An arginine near the end of a helix stands out in this site on the uncharacterized Rhizobium meliloti protein R02378. Before it runs a leucine-rich helical face, and after it come a loop and a helix bearing methionines. The binder is a 94-residue minibinder with three helices. Every structure and every effect on binding here is computed, not measured.

Target sequence: MALYIKDPTVDRMAEKLQERLGVRTKTDAVRIALQHELDRVEDEIPLREKLAALRQQARDRLGPPVHGIDMKKLMDELWEEGE

Starting binder: SYTKRAMKLGKKIAKVLKEEPDFLELFMEVFENALQKALKGLGSAKELASAFRDNINDIVKRLMKEDIEEKKKKRVKKLAKKLIKAYAMVAANN

The predicted pose of the binder on its target:
Amino acid sequence: MALYIKDPTVDRMAEKLQERLGVRTKTDAVRIALQHELDRVEDEIPLREKLAALRQQARDRLGPPVHGIDMKKLMDELWEEGE
Amino acid sequence: SYTKRAMKLGKKIAKVLKEEPDFLELFMEVFENALQKALKGLGSAKELASAFRDNINDIVKRLMKEDIEEKKKKRVKKLAKKLIKAYAMVAANN
Repeated sequence: MALYIKDPTVDRMAEKLQERLGVRTKTDAVRIALQHELDRVEDEIPLREKLAALRQQARDRLGPPVHGIDMKKLMDELWEEGE
Repeated sequence: SYTKRAMKLGKKIAKVLKEEPDFLELFMEVFENALQKALKGLGSAKELASAFRDNINDIVKRLMKEDIEEKKKKRVKKLAKKLIKAYAMVAANN
């Protein structure tokens, strides 16, 4: 199945890309550009998801949070120490 | 005390990360969990120190891939090394 470009603006972009890449067809130029963009998008896994994996790995190593120490009180003392 | 030193180092890292909220949240969760377990004696000193070191190093490695100032990257790396050492002493003394 071949790619068909009816939009004249998109067609001009494909022609410019074909010229700059030096490829034989507009279809080849579009394929290369789409592959490049697909690679880029796949490499852009959201930061939040990448950090969520680290958070889970950290919990796997240390175990789940524990209770019994007032960490808020300890942290408040740390934040106020410089006064 | 080693606990006070670890908390001061954690505060310094948190200040560097204030404009990186996702990293700050992750760092604080890891730091607070590790500190609570060391203070309650929940695990061997070796296991706690090794787990904390590995967790902090993972966070630092991921941060180094970000487009942020090299000065900030260098400061986090330096502080993280000091924190790992201080935490190991906290774990060893509890």

Each mutant is made from the baseline, the best binder so far, and compared with it.

## Mutant 1

Would ordering D22→E/N33→K/Q36→S give a better binder than the starting one? No, a worse one is predicted. In the baseline's second helix, N33 hydrogen-bonds to the backbone of target G63, Q36 rests against target V66 and M71, and D22 only grazes the site. Losing the first two interactions could loosen the hold on the target loop, but the mutant cannot be placed reliably enough to tell.

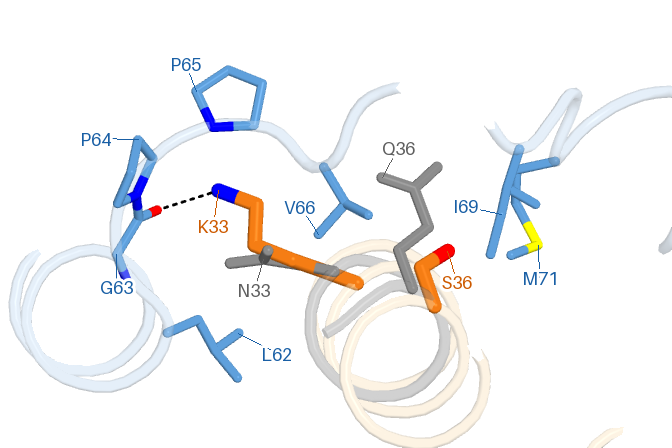
N33→K/Q36→S near target G63, V66 and M71, with old side chains gray, new ones orange and target residues blue. In every panel, a dashed line is a polar contact in that particular model; the text follows the consensus of the predictions, so the two can differ.

## Mutant 2

What is the binding outcome of R62→Q? A slight predicted improvement. R62, in the binder's third helix, lies against target L54 but brings its positive charge close to target K50. Neutral glutamine keeps the L54 contact and also settles against K50, so relief of repulsion is the likely benefit. This mutant becomes the baseline.

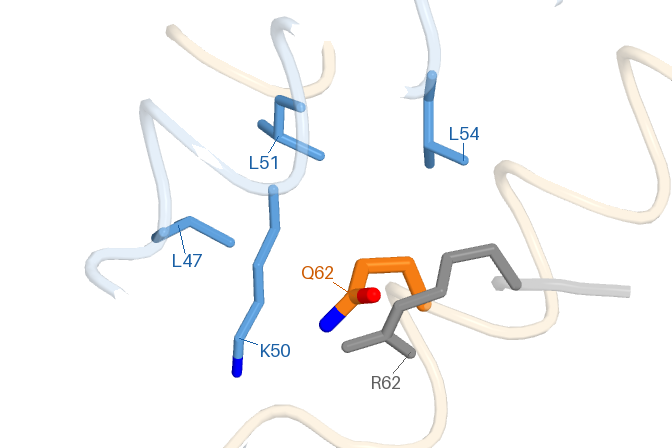
R62→Q beside target K50 and L54.

## Mutant 3

Is M7→I/L26→Q/F31→M/Q62→D likely to strengthen binding? No, it is predicted to weaken it greatly. Binder L26 normally lies against target L51, L54 and R55, while binder M7 and F31 meet target M75. No dependable model of the mutant complex emerges. Polar glutamine at 26 and charged aspartate at 62 would both border target L54 and may suit that greasy face poorly, though no change is isolated.

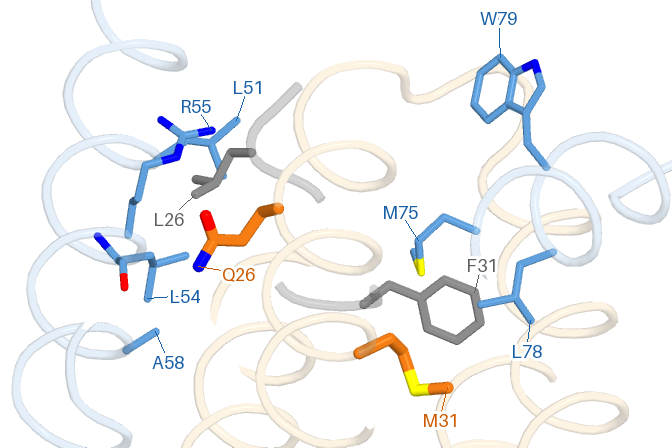
L26→Q/F31→M with target L51, L54, R55 and M75.

## Mutant 4

Is M7→S/N33→T/Q62→F likely to gain or lose affinity? It is expected to lose affinity. Serine in the binder's first helix hardly reaches target M75 and L78, which methionine covered. Threonine touches target L62 and P65 but gives up the hydrogen bond to target G63, and binder K37 loses backbone bonds nearby. Phenylalanine keeps glutamine's partners, so the other changes look the likelier causes.

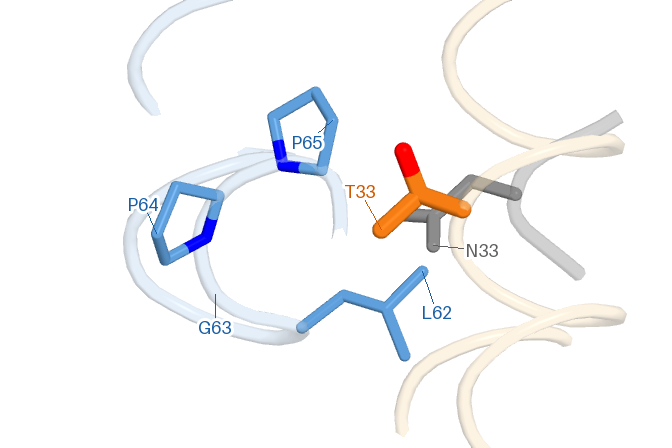
N33→T beside target L62, G63 and P65.

## Mutant 5

Does E29→W/A51→W/D54→Q retain, exceed or fall short of the baseline's binding? It falls far short in the prediction. In the baseline, E29 forms salt bridges with target R55 and R59, while A51 and D54 sit against target R61, the arginine at the helix end. Removing acids and crowding this basic surface with tryptophans plausibly spoils the fit, although there is no trustworthy mutant structure to check.

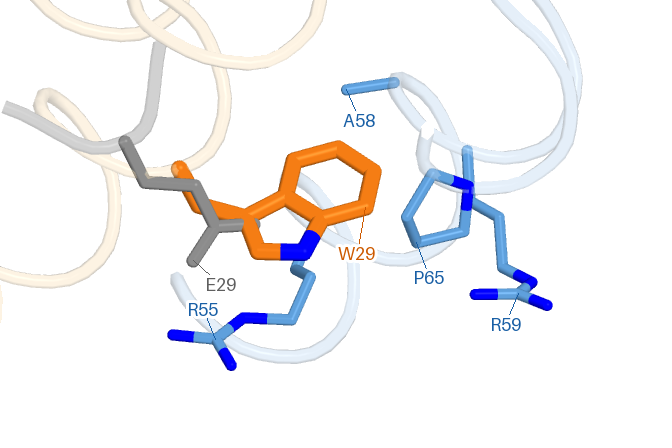
E29→W near target R55 and R59.

## Mutant 6

Is the E25→L mutant a weaker or stronger partner for the target? Apparently neither, as modelled. Glutamate and leucine alike only brush target R55 from the binder's second helix, which suggests that this position contributes little. The baseline keeps E25.

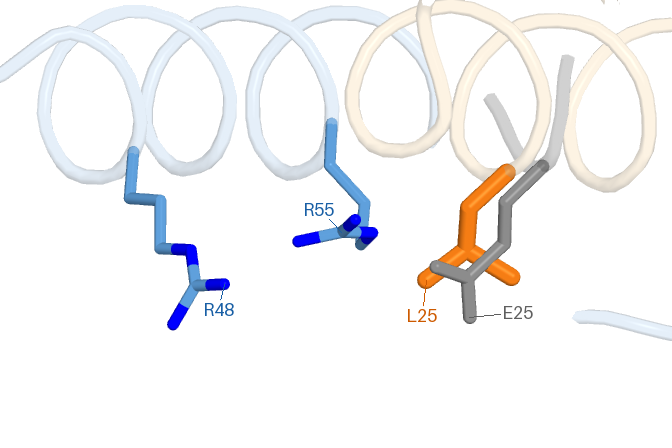
E25→L near target R48 and R55.

## Mutant 7

Would ordering K11→I/F23→Y/E25→W/Q62→W give a better binder? No, the prediction is a worse one. Isoleucine adds contact with target M75, tyrosine keeps target L47 and L51, and binder W25 reaches target R48 and R55. However, W62 trades target K50 for L51, and along the same binder helix A51 leaves target L62 and N55 loses its bond to target A58. The added bulk may unseat this helix.

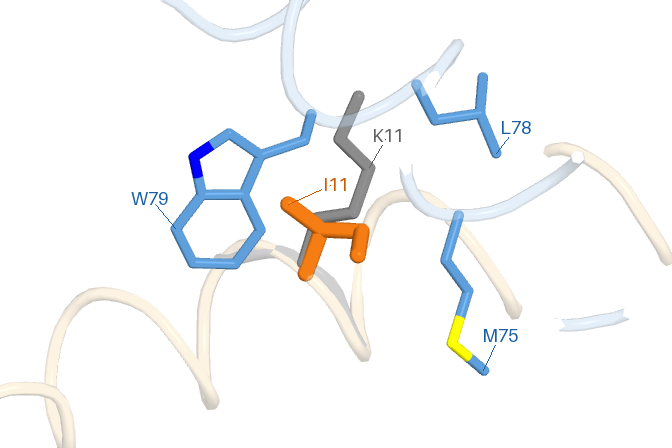
K11→I near target M75, L78 and W79, with the old binder laid onto the new pose.

## Mutant 8

What does F23→L do to binding? It brings a predicted reduction. Phenylalanine, early in the binder's second helix, spans target L47 and L51, whereas leucine reaches only L51. Binder L26 also loses its contact with that leucine. Since this change stands alone, it suggests that the position needs reach as well as hydrophobicity.

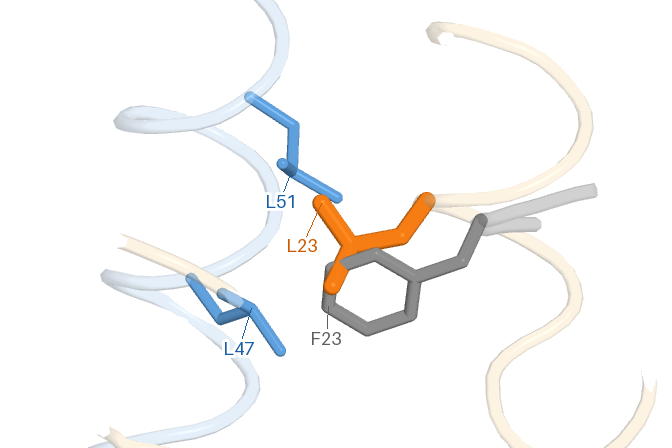
F23→L beside target L47 and L51.

## Mutant 9

Is M7→L/Q36→K/K37→R/M64→Q likely to strengthen binding? No, it is predicted to be neutral. Binder K36 gains a hydrogen bond to the backbone of target I69, while binder R37 lies against target G63 instead of bonding to it. Binder L7 exchanges target L78 for W79, and position 64 stays off the interface. Gains and losses may cancel, and the baseline stands.

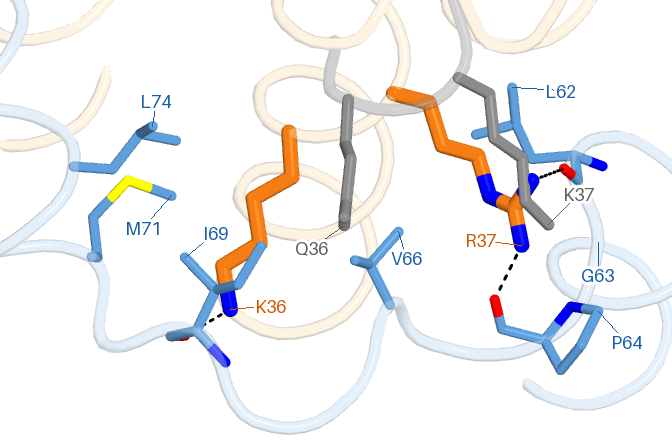
Q36→K/K37→R with target L62, G63, V66 and I69.

## Mutant 10

Should Y2→D/D54→K/N55→D gain or lose affinity? A loss is predicted. Binder D55 forms a salt bridge with target R61 but lacks asparagine's hydrogen bond to the backbone of target A58. Binder K54 loses a backbone hydrogen bond with that arginine and puts a positive charge beside it. Position 2 makes no lasting contact, so the lysine is a reasonable suspect, though it is not tested alone.

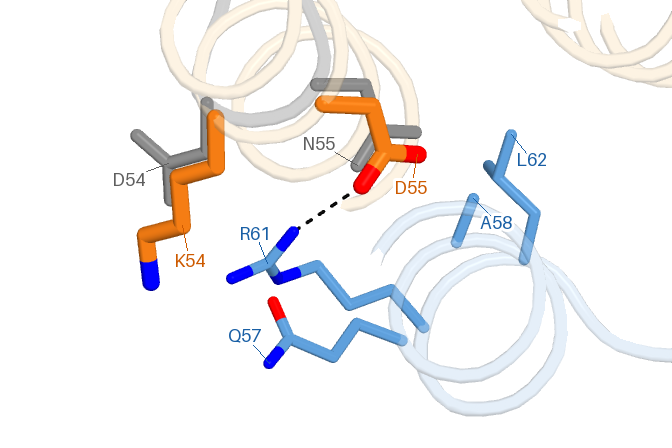
D54→K/N55→D beside target A58 and R61.

## Mutant 11

Does K11→L/V16→T/Q36→T/E47→K match, exceed or fall short of the baseline? It matches it in computed binding, and is not carried forward. Binder L11 meets target M75 instead of W79, and binder T36 keeps target V66 and I69 while losing M71. Positions 16 and 47 have little or no contact. A shorter side chain at 36 seems tolerable in this combination.

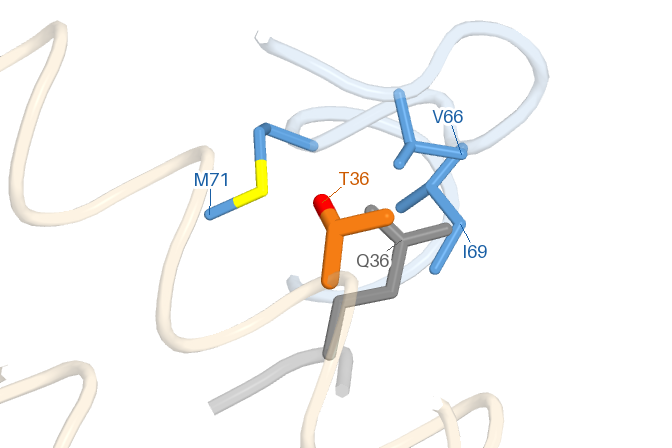
Q36→T near target V66, I69 and M71.

## Mutant 12

Is D22→M/F23→P/A51→D/D54→Y a weaker or stronger partner? Much weaker, the prediction indicates. The changes remove binder D22's salt bridge with target R48 and the ring that covers target L47 and L51, and they enlarge side chains beside target R61. Proline may also distort the second helix. With no credible bound arrangement for the mutant, these explanations remain inferences.

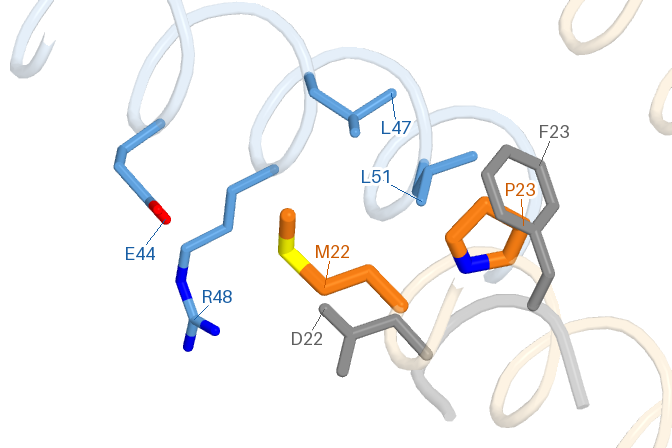
D22→M/F23→P near target L47, R48 and L51.

## Mutant 13

Would ordering K8→R/E25→D/E32→N/N55→S give a better binder? Yes, a slightly better one is predicted. Binder S55 still touches target A58 and hydrogen-bonds to R61, though the bond to A58 is gone. Binder N32 keeps target M71 but loses M75, and positions 8 and 25 stay peripheral. Elsewhere, binder K4 and L39 gain target W79 and L78, respectively. The contacts do not clearly explain the gain, but all four changes enter the baseline.

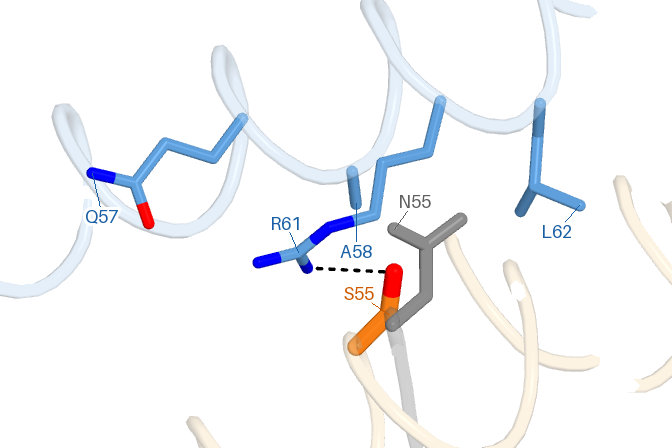
N55→S beside target A58 and R61.

## Mutant 14

What is the binding outcome of M7→L/K37→R/K40→L? A predicted improvement, making this the new baseline. Binder L7 keeps target M75 but loses L78. Binder R37 keeps lysine's backbone bonds to target L62 and P64 and lies across G63, while binder N33 gains a bond to target V66. At 40, leucine offers target I69 a fully nonpolar neighbour. The first two changes also appear in neutral mutant 9, hinting that L40 matters, but the other differences prevent firm credit.

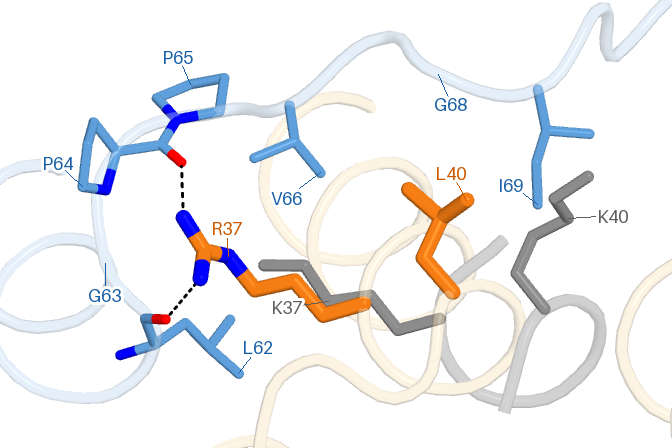
K37→R/K40→L along target L62, P64, V66 and I69.

## Mutant 15

Is A34→N likely to strengthen binding? No, it is expected to weaken it. Both side chains touch target L62 from the binder's second helix, but with asparagine, binder E29 and N33 lose contact with target P65. A larger, polar group probably fits poorly against the leucine and shifts the adjoining loop.

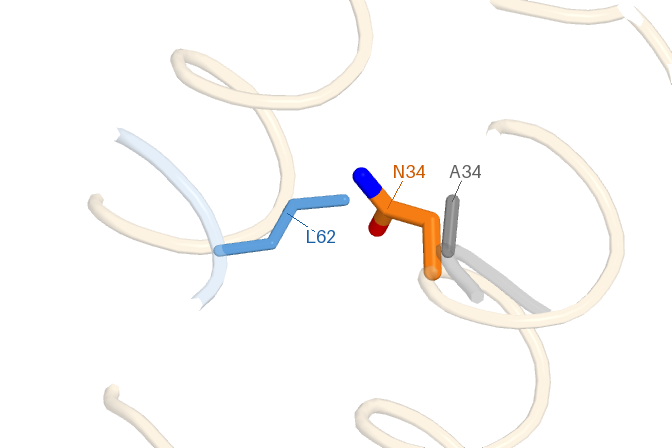
A34→N beside target L62.

## Mutant 16

Is V16→T/E20→D/S55→D/K61→N likely to gain or lose affinity? Likely neither, as predicted affinity holds. Only binder position 55 steadily meets the target, and aspartate turns its hydrogen bond with target R61 into a salt bridge. That may add little because binder D54 and D58 already supply negative charge nearby. The baseline is unchanged.

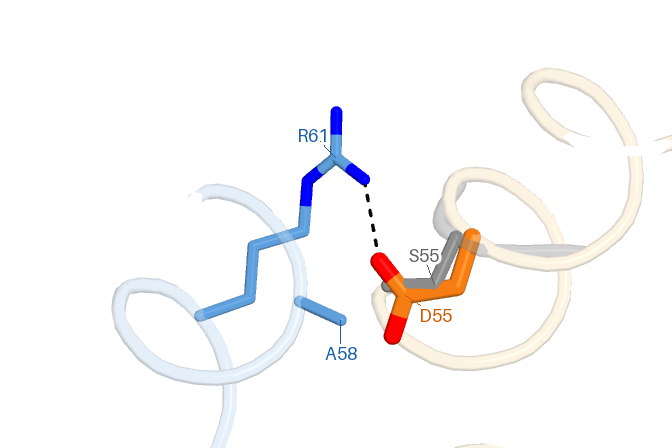
S55→D beside target A58 and R61.

## Mutant 17

Does Q36→T/R37→K/S55→D retain, exceed or fall short of the baseline's binding? It is computed to fall short. Threonine keeps target V66 and M71 but loses glutamine's backbone bonds to target G68 and I69. Lysine regains a bond to target G63, yet binder N33 loses its bond to target V66. Since D55 is tolerated in mutant 16, the changes facing the loop are likelier causes. Threonine may cost more here than in mutant 11 because the glutamine it replaces now makes those backbone bonds.

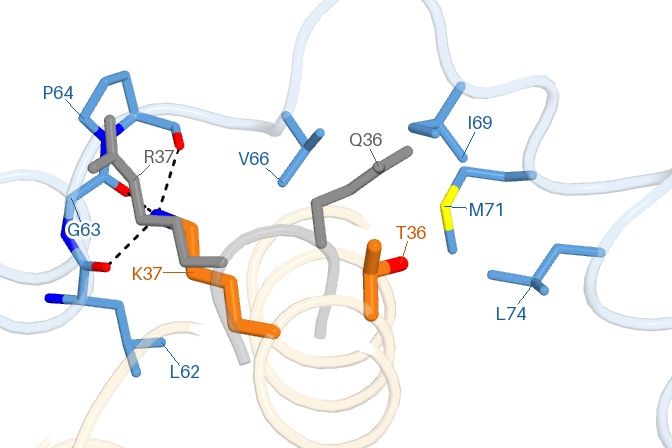
Q36→T/R37→K with target G63, V66, I69 and M71.

The best design overall is mutant 14, which carries M7→L/K8→R/E25→D/E32→N/K37→R/K40→L/N55→S/R62→Q. Its predicted binding is far better than that of the start, and its interface is modelled with moderate confidence.

Final binder: SYTKRALRLGKKIAKVLKEEPDFLDLFMEVFNNALQRALLGLGSAKELASAFRDSINDIVKQLMKEDIEEKKKKRVKKLAKKLIKAYAMVAANN

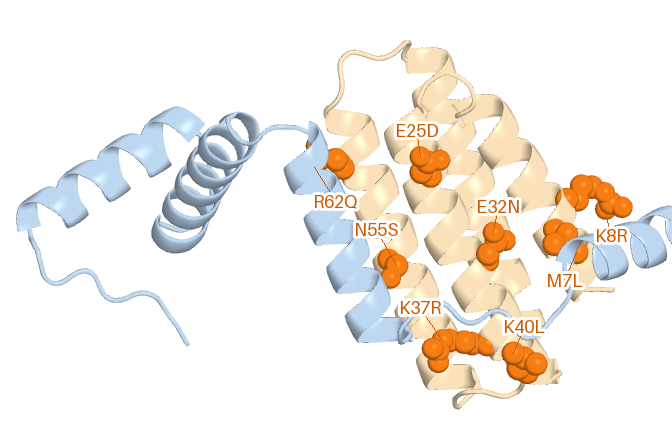
The final complex, with the target pale blue, the binder pale orange and side chains that differ from the start as orange spheres.

Against this target, the predictions favor hydrophobic cover for the leucine-rich face, with phenylalanine at binder position 23, leucine at 26 and a neutral glutamine at 62 beside target K50. Along the target loop they favor side chains that hydrogen-bond to backbone, namely binder N33, Q36 and R37, together with a small A34 against target L62 and a nonpolar L40 against target I69. The target's arginines pair well with acids: binder E29 for R55 and R59, and binder D54 and D58 around R61, where a small A51 and either serine or aspartate at 55 also fit.

Single changes argue against leucine at binder position 23, asparagine at 34 and arginine at 62. Combined changes warn, less specifically, against a polar residue at 26, tryptophan at 29, larger residues at 51, a positive charge at 54 and the loss of hydrogen bonds to the target loop.